The target is a UTRA domain-containing protein from Micrococcales.

Target sequence: MVRRENWYFADDEPMQQGVTYIPSEVAEGTPLADSADMGKGSLYARFADRGYVIASIREEVSARMPGPDEARRLHIPDGIPVLEVLHTGIDTAGRPFEVTRFVMRADYNAVQYTMPINEEGAK

Starting binder: MLSEEELIEIVRRYVGEPDDIIVFVEIEADEGEDEDIYIYNFELERNGEPYPVTIIEIIVKDKKTGKVRRFIILSKEEKR

A model of the two together, with the target as the first chain:
């Protein structure tokens, strides 16, 4: 596994940090910029080019108070929590292939989901 | 566009160590009416090993207000 770290800033203020783990065999041919996409679409496209197909995404979202290092690096004021998102890209065999842990300042971020609903083939 | 001095400051603040040597390799630019995107690809040399770093700068321009917002993404890779 290779570890990639992304820091996200808006108008010079840190908003979130993400740590992505990907298999070593695909990391060398995948530019750092493709890992920066928070939805991971660019990263997954590069995986598909090499025969590694992500079939689903699992996200676990939790809230907690930041540790001292997180508060310092993300400029988090006292009393402000973080959202922690564990994002997992799951391949066609049902195996975890890519894992990203996001830590987001709760005062600057929200997570939003839109899930299609089909009456004939309800998912 | 970020200057070389601004890029070095960002790298040193968030990813660099005191003995790192910073080498700039490539800048990619895509400038438009509503946004400019700059990708700065470079590497640190740490104990003789290359250590790639990418900075993505996105400048969003609002024509109605003249306001500009800047987003920066700093990406690095650690080998295991």
């Amino acid at each position: 596994m290779v570890r990639r770290e992304n820091w996200y800033f808006a108008d010079d203020e840190p908003m979130q940090q993400g740590v992505t783990y990907i298999p070593s065999e695909v990391a060398e041919g995948t530019p750092l910029a493709d890992s920066a996409d928070m939805g991971k679409g660019s990263l997954y496209a590069r995986f598909a080019d090499r025969g590694y197909v992500i079939a689903s995404i699992r996200e676990e979202v939790s809230a907690r108070m930041p540790g001292p290092d997180e508060a310092r690096r993300l400029h988090i004021p006292d009393g402000i929590p973080v959202l922690e998102v564990l994002h997992t890209g799951i391949d066609t065999a049902g195996r975890p292939f890519e894992v990203t842990r996001f830590v987001m300042r709760a005062d600057y971020n929200a997570v939003q989901y839109t899930m299609p609903i089909n009456e004939e083939g309800a998912k | 566009m970020l200057s070389e001095e601004e890029l070095i400051e960002i790298v040193r603040r968030y990813v660099g160590e005191p003995d790192d040597i910073i080498v700039f390799v490539e800048i990619e630019a895509d400038e438009g009416e509503d946004e400019d995107i700059y990708i700065y690809n470079f590497e640190l040399e740490r104990n003789g090993e290359p250590y790639p770093v990418t900075i993505i700068e996105i400048i969003v321009k609002d024509k109605k207000t003249g306001k500009v917002r800047r987003f920066i993404i700093l990406s690095k890779e650690e080998k295991r």

Every structure and every change in binding described here is a computer prediction, not a measurement.

The first design changes the binder's S to T at position 3, I to L at 10, T to V at 54 and K to R at 79. Predicted affinity increases, making this the incumbent. L10, on the binder's first helix, gains contact with target F9, and neighbouring Y14 now reaches target W7. V54 keeps threonine's contact with target L32, while T3 and R79 touch little or nothing. Better hydrophobic packing may explain the gain, though no edit is isolated.

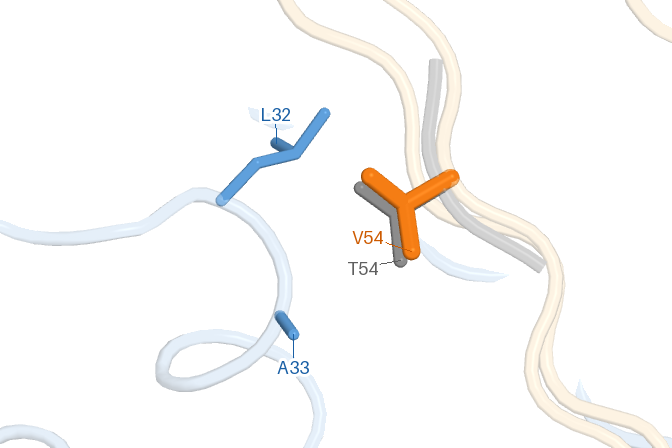
T to V at position 54 near target L32 and A33, with the old side chain gray, the new one orange and target residues blue. Each close-up shows one of several predicted models, with close polar atoms joined by dashes; the text goes by what most predictions agree on, which may be fewer bonds.

Next come R to L at position 13 and R to E at 70. Computed binding goes down sharply, and no reliable pose emerges. R13 only grazed the target, but R70 formed a salt bridge with target D12 and backbone hydrogen bonds with D11. Glutamate is probably repelled by this acidic loop.

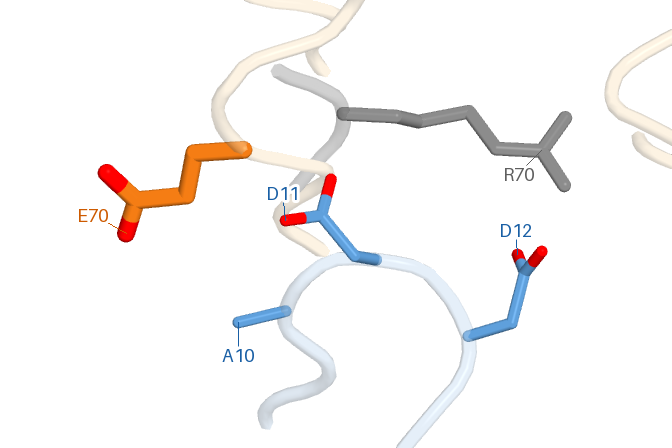
R to E at position 70, overlaid on the earlier pose, with target A10, D11 and D12.

Changing R to Q at position 13, Y to Q at 14, L to P at 74 and E to D at 77 brings a large predicted loss. The complex cannot be placed confidently. Binder Y14 and L74 both lay against target W7, and E77 bridged to target R4. L74, on the binder's fourth strand, also paired with W7's backbone, and proline lacks the amide hydrogen that strand pairing uses.

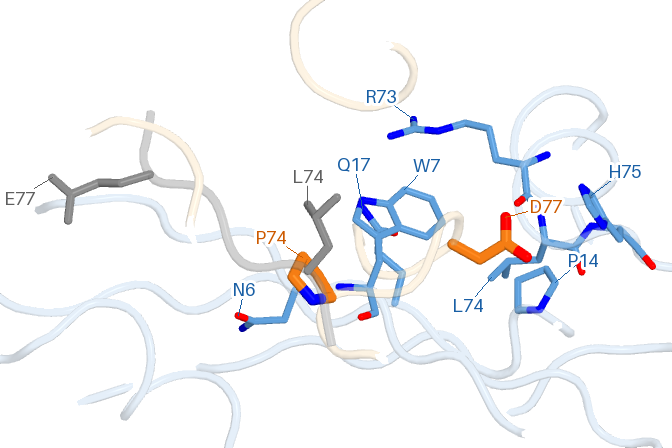
E to D at position 77 and L to P at 74, overlaid on the earlier pose, with target residues including N6 and W7.

A design with V to T at position 68, F to I at 71, I to F at 72 and L to E at 74 underperforms badly in silico. The pose shifts: position 71 moves from target A10 to M15, F72 loses the pairing with F9, and E74 leaves W7 to graze Q112. A charge may be a poor replacement for leucine against tryptophan.

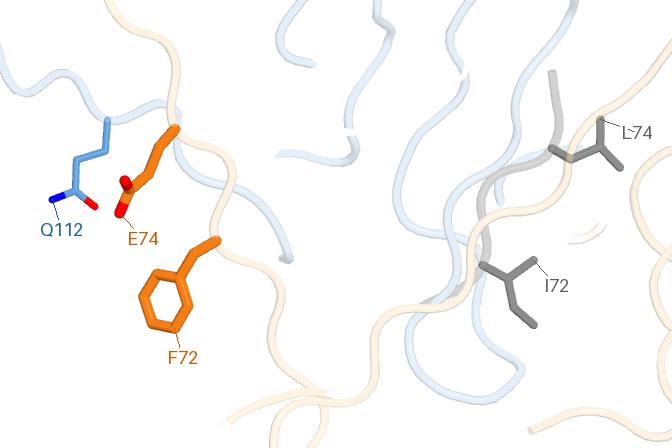
L to E at position 74 and I to F at 72, with the old binder overlaid on the new pose and target Q112 drawn.

With Y to D at position 14, L to Y at 74, E to M at 77 and R to V at 79, predicted affinity decreases steeply. No dependable pose remains. Aspartate offers little of tyrosine's surface to target W7 and F9, and methionine cannot form a salt bridge with target R4, so several contacts may suffer together.

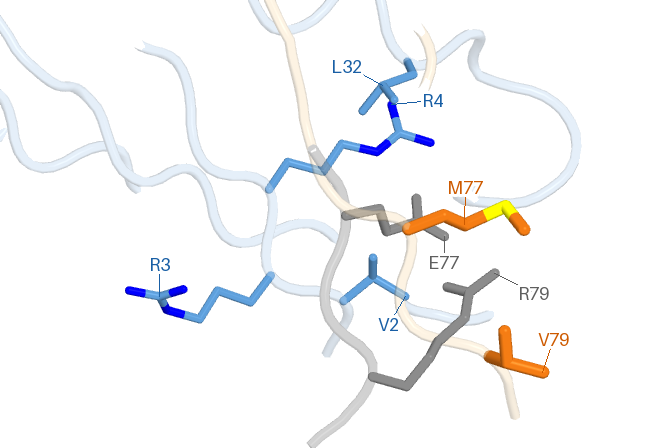
E to M at position 77 and R to V at 79, overlaid on the earlier pose, with target V2, R3, R4 and L32.

The pairing of R to K at position 69 with E to R at 77 gives a large predicted loss. K69 gives up the salt bridge to target D11. R77 finds target A33 but puts a positive charge beside R4, where glutamate was attracted. Binder V54, I56 and I73 also lose their contacts with target L32, A33 and A36.

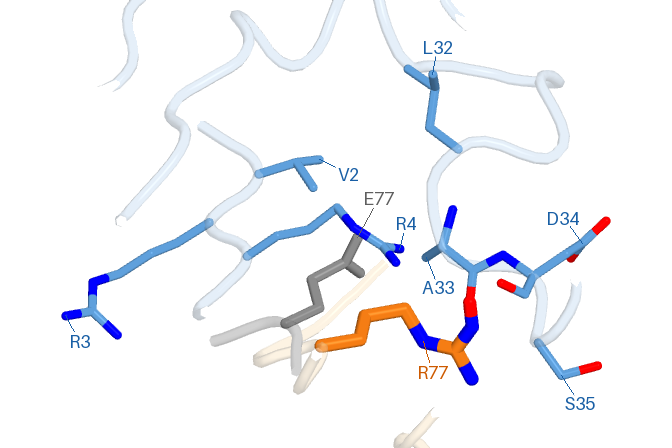
E to R at position 77, with target residues including R4, L32 and A33.

Swapping I to Y at position 56 and S to T at 75 makes computed binding go down. T75 keeps serine's hydrogen bond to target N6 and its contact with L32. Isoleucine at 56 rested on target A33, whereas tyrosine only brushes A36, so the ring may suit this alanine patch poorly.

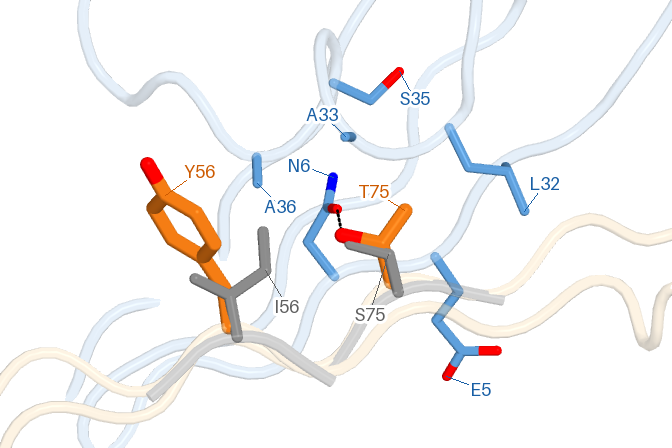
S to T at position 75 and I to Y at 56, with target N6, L32, A33 and A36.

The next design takes F to L at position 71 and E to D at 77. It underperforms heavily in silico, with no trustworthy pose. F71 covered target A10, while E77 lay along target V2, R4 and L32. Both replacements keep the general chemistry but are smaller, which suggests that reach matters at one or both sites.

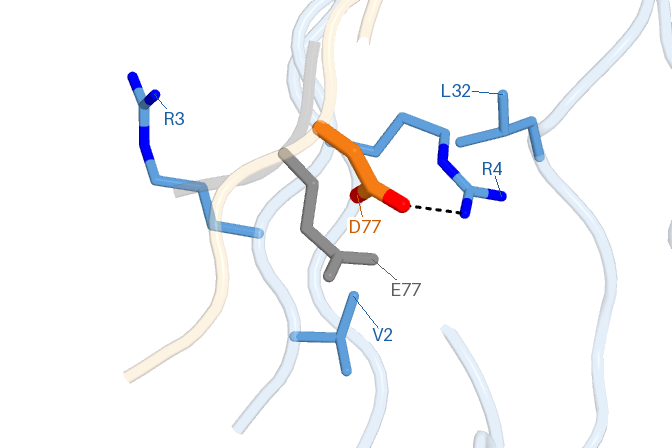
E to D at position 77, with target V2, R3, R4 and L32.

After L to Y at position 74 and S to G at 75, predicted affinity decreases sharply. The binder's placement becomes uncertain. Tyrosine may fit target W7 less well than leucine did, and glycine both removes the hydroxyl that bonded to target N6 and tends to loosen a strand.

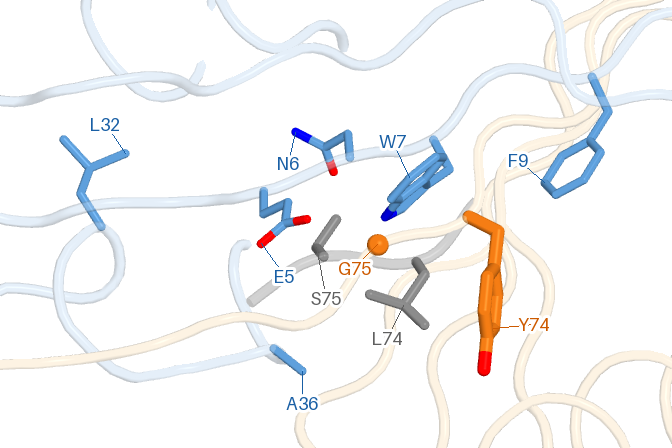
L to Y at position 74 and S to G at 75, with target residues including N6, W7 and L32.

Changing E to R at position 35 and R to H at 80 yields a predicted gain, and both edits join the incumbent. Position 35 makes no lasting target contact either way. Unlike the arginine, H80 pairs with the backbone of target M1 and rests on R3, plausibly extending the strand pairing. Binder Y14 also gains a hydrogen bond to target R73, while V54 and I56 add contacts with A33 and A36.

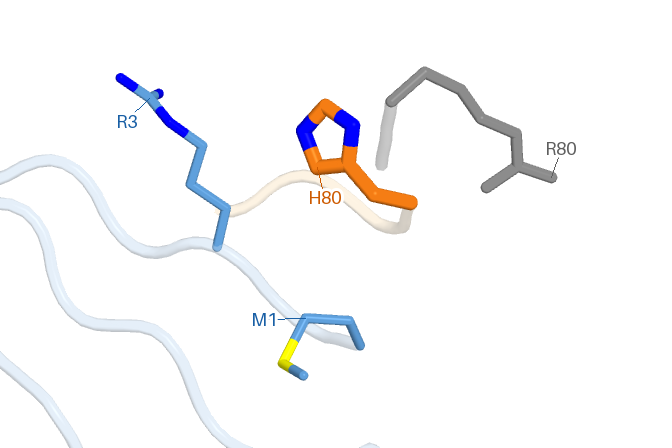
R to H at position 80, with target M1 and R3.

A design carrying P to T at position 52, I to W at 72, L to T at 74 and K to Q at 76 shows a large predicted loss. Backbone pairing survives, W72 still covers target F9, and T52 settles against L32. However, T74 no longer packs against target W7, and binder R70 loses its bridge to D12. Backbone pairing alone seems insufficient.

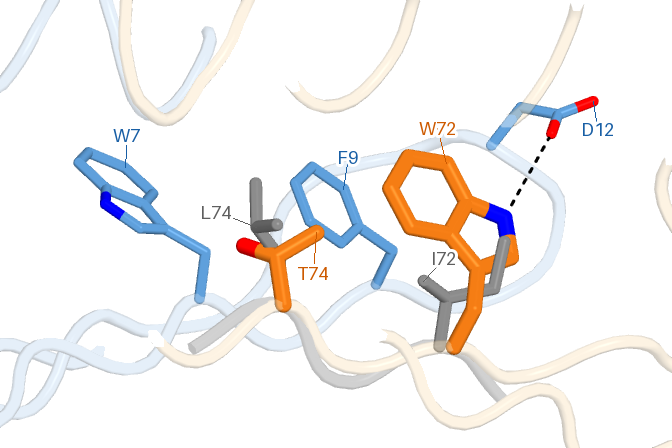
I to W at position 72 and L to T at 74, with target W7, F9 and D12.

With L to E at position 10 and I to V at 56, computed binding goes down a long way. E10 abandons target F9, and the shorter V56 loses A33 and scarcely reaches A36. Binder Y14's hydrogen bonds to target R73 vanish too. Both edits remove hydrophobic surface, a likely cause.

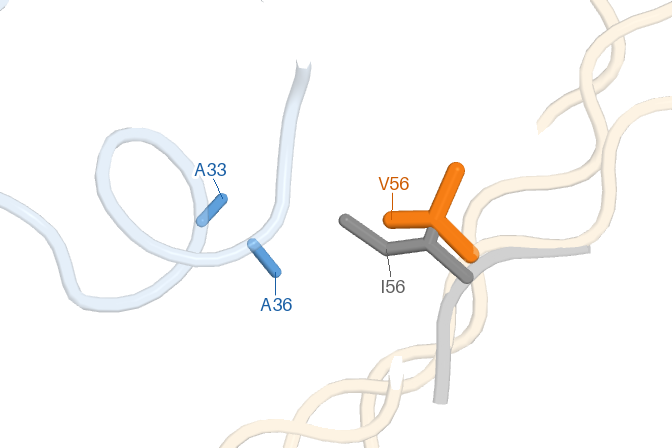
I to V at position 56, with target A33 and A36.

Next are I to F at position 72, L to S at 74, K to N at 76 and E to Y at 78. The predicted loss is large, and no convincing pose forms. The original residues paired with target F9, W7, E5 and R3, respectively. Serine offers W7 little surface, and tyrosine cannot replace E78's salt bridge to R3.

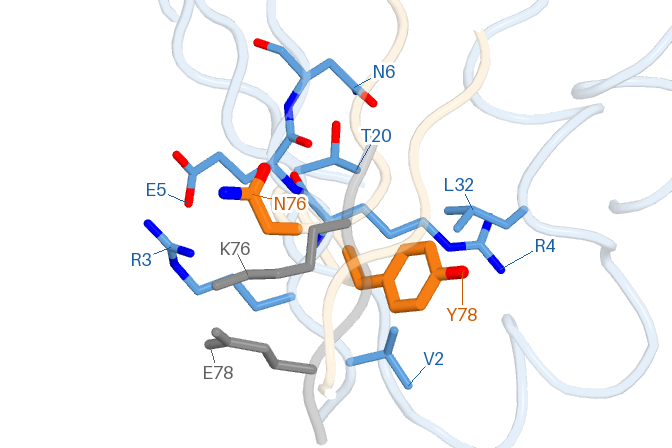
E to Y at position 78 and K to N at 76, overlaid on the earlier pose, with target residues including R3 and E5.

Changing V to R at position 68 and R to K at 69 leaves predicted affinity about level, so the incumbent stays. Both new residues merely skim target D11, and R69's salt bridge is gone. That bridge appears dispensable, which points to position 77 as the likelier culprit when K69 appeared earlier.

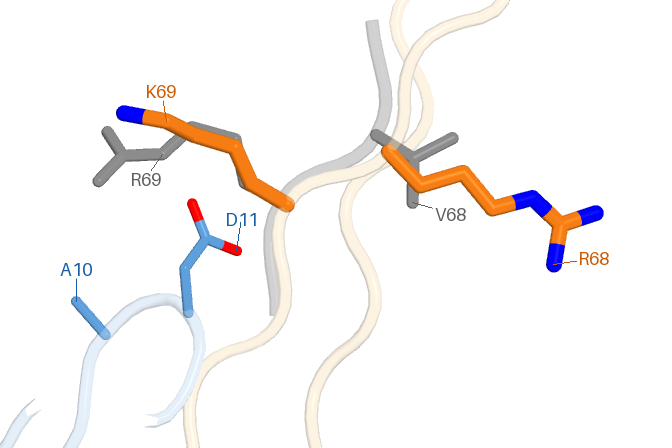
R to K at position 69 and V to R at 68, with target A10 and D11.

The combination of R to N at position 13, R to K at 70, L to N at 74 and E to Y at 77 underperforms severely in silico. Its pose is unresolved. Lysine keeps the charge that faced target D12, but the leucine against W7 and the glutamate against R4 are both gone, and either could matter.

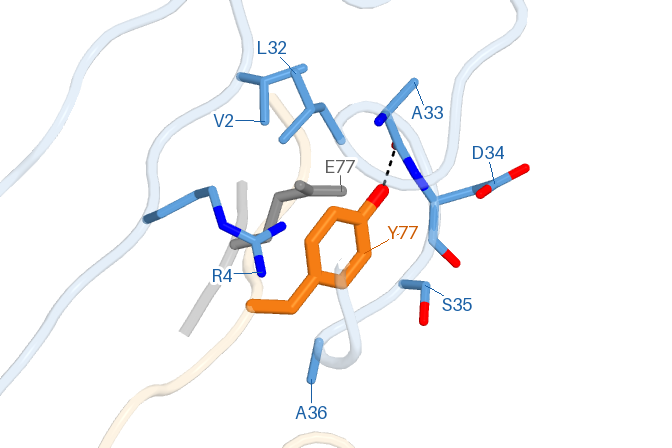
E to Y at position 77, with target residues including V2, R4 and L32.

With D to G at position 19 and K to I at 76, computed binding goes up, and this becomes the incumbent. Position 19, in a binder loop, has no stable target contact before or after. K76 held target E5 only through its backbone, and I76 adds side-chain packing. Isoleucine also favors strands, which may help, though glycine's share is unknown.

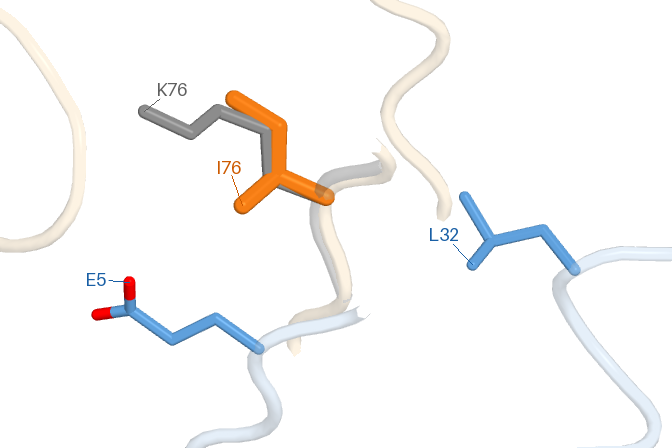
K to I at position 76, with target E5 and L32.

Changing L to K at position 10 and Y to L at 14 produces a predicted loss. K10 drops the contact with target F9, much as glutamate did. L14 still covers target W7 and F9 but lacks tyrosine's hydrogen bonds to R73, suggesting that position 14 supplies more than hydrophobic bulk.

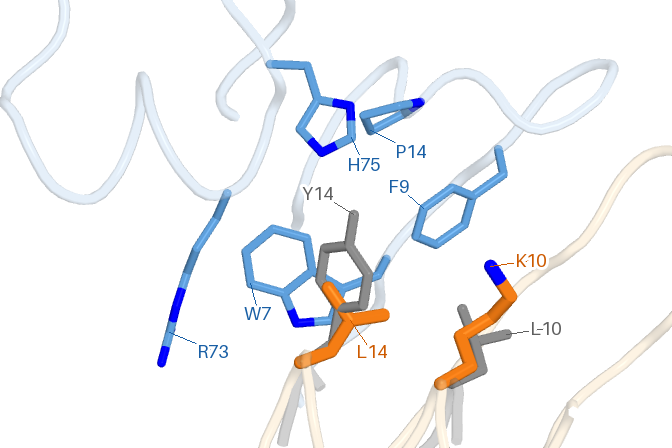
Y to L at position 14 and L to K at 10, with target residues including W7, F9 and R73.

A design with V to I at position 54 and R to H at 69 performs about the same in silico, and neither edit is kept. I54 covers target L32 and A33 as valine did. H69 trades the salt bridge with target D11 for a hydrogen bond, so both sites look tolerant of these swaps.

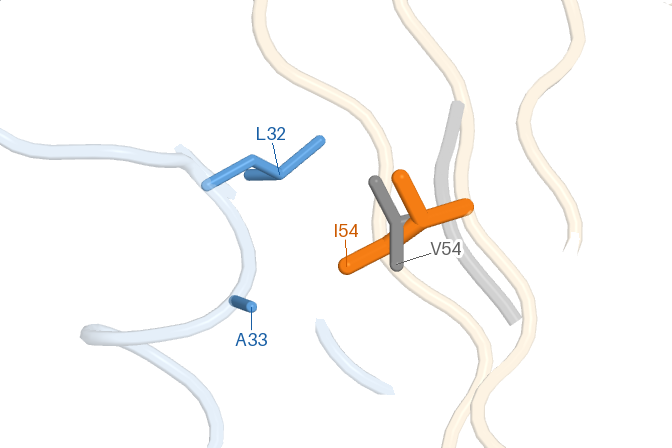
V to I at position 54, with target L32 and A33.

The best design overall carries T3, L10, G19, R35, V54, I76, R79 and H80. Its predicted binding is far better than the start's, and its modelled interface is confident. R79 now forms a salt bridge with target E28, while H80's earlier contacts do not persist.

Final binder: MLTEEELIELVRRYVGEPGDIIVFVEIEADEGEDRDIYIYNFELERNGEPYPVVIIEIIVKDKKTGKVRRFIILSIEERH

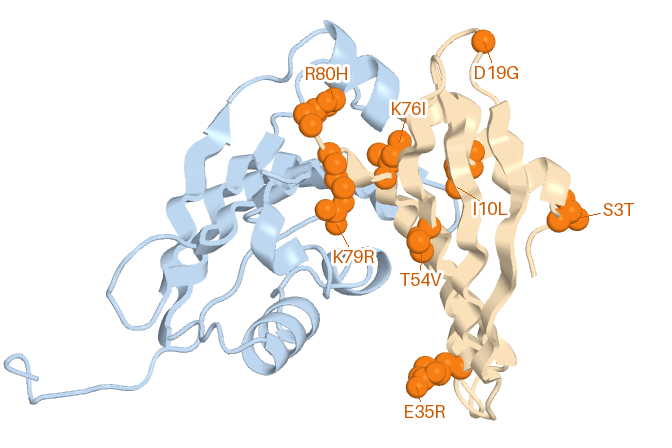
The final complex, with the target pale blue, the binder pale orange and side chains that differ from the start as orange spheres.

The predictions favor a binder strand, positions 70 to 78, paired with the target's backbone from D11 to R3. Along it they favor R70 facing target D12, F71 on A10, I72 on F9, L74 on W7, a hydroxyl at 75 for N6, I76 against E5, and glutamates at 77 and 78 for R4 and R3. Around that strand, they favor L10 and Y14 over the target's aromatic residues, with Y14 also bonding to R73, plus valine or isoleucine at 54 and isoleucine at 56 against target L32 and A33. Position 69 is more forgiving.

The changes to avoid are reversed charges at 70 or 77, a charge at 10, and a smaller or bulkier residue at 56. Every design that replaced L74 or E77 suffered a large predicted loss, always alongside other edits, so the predictions favor leaving both in place.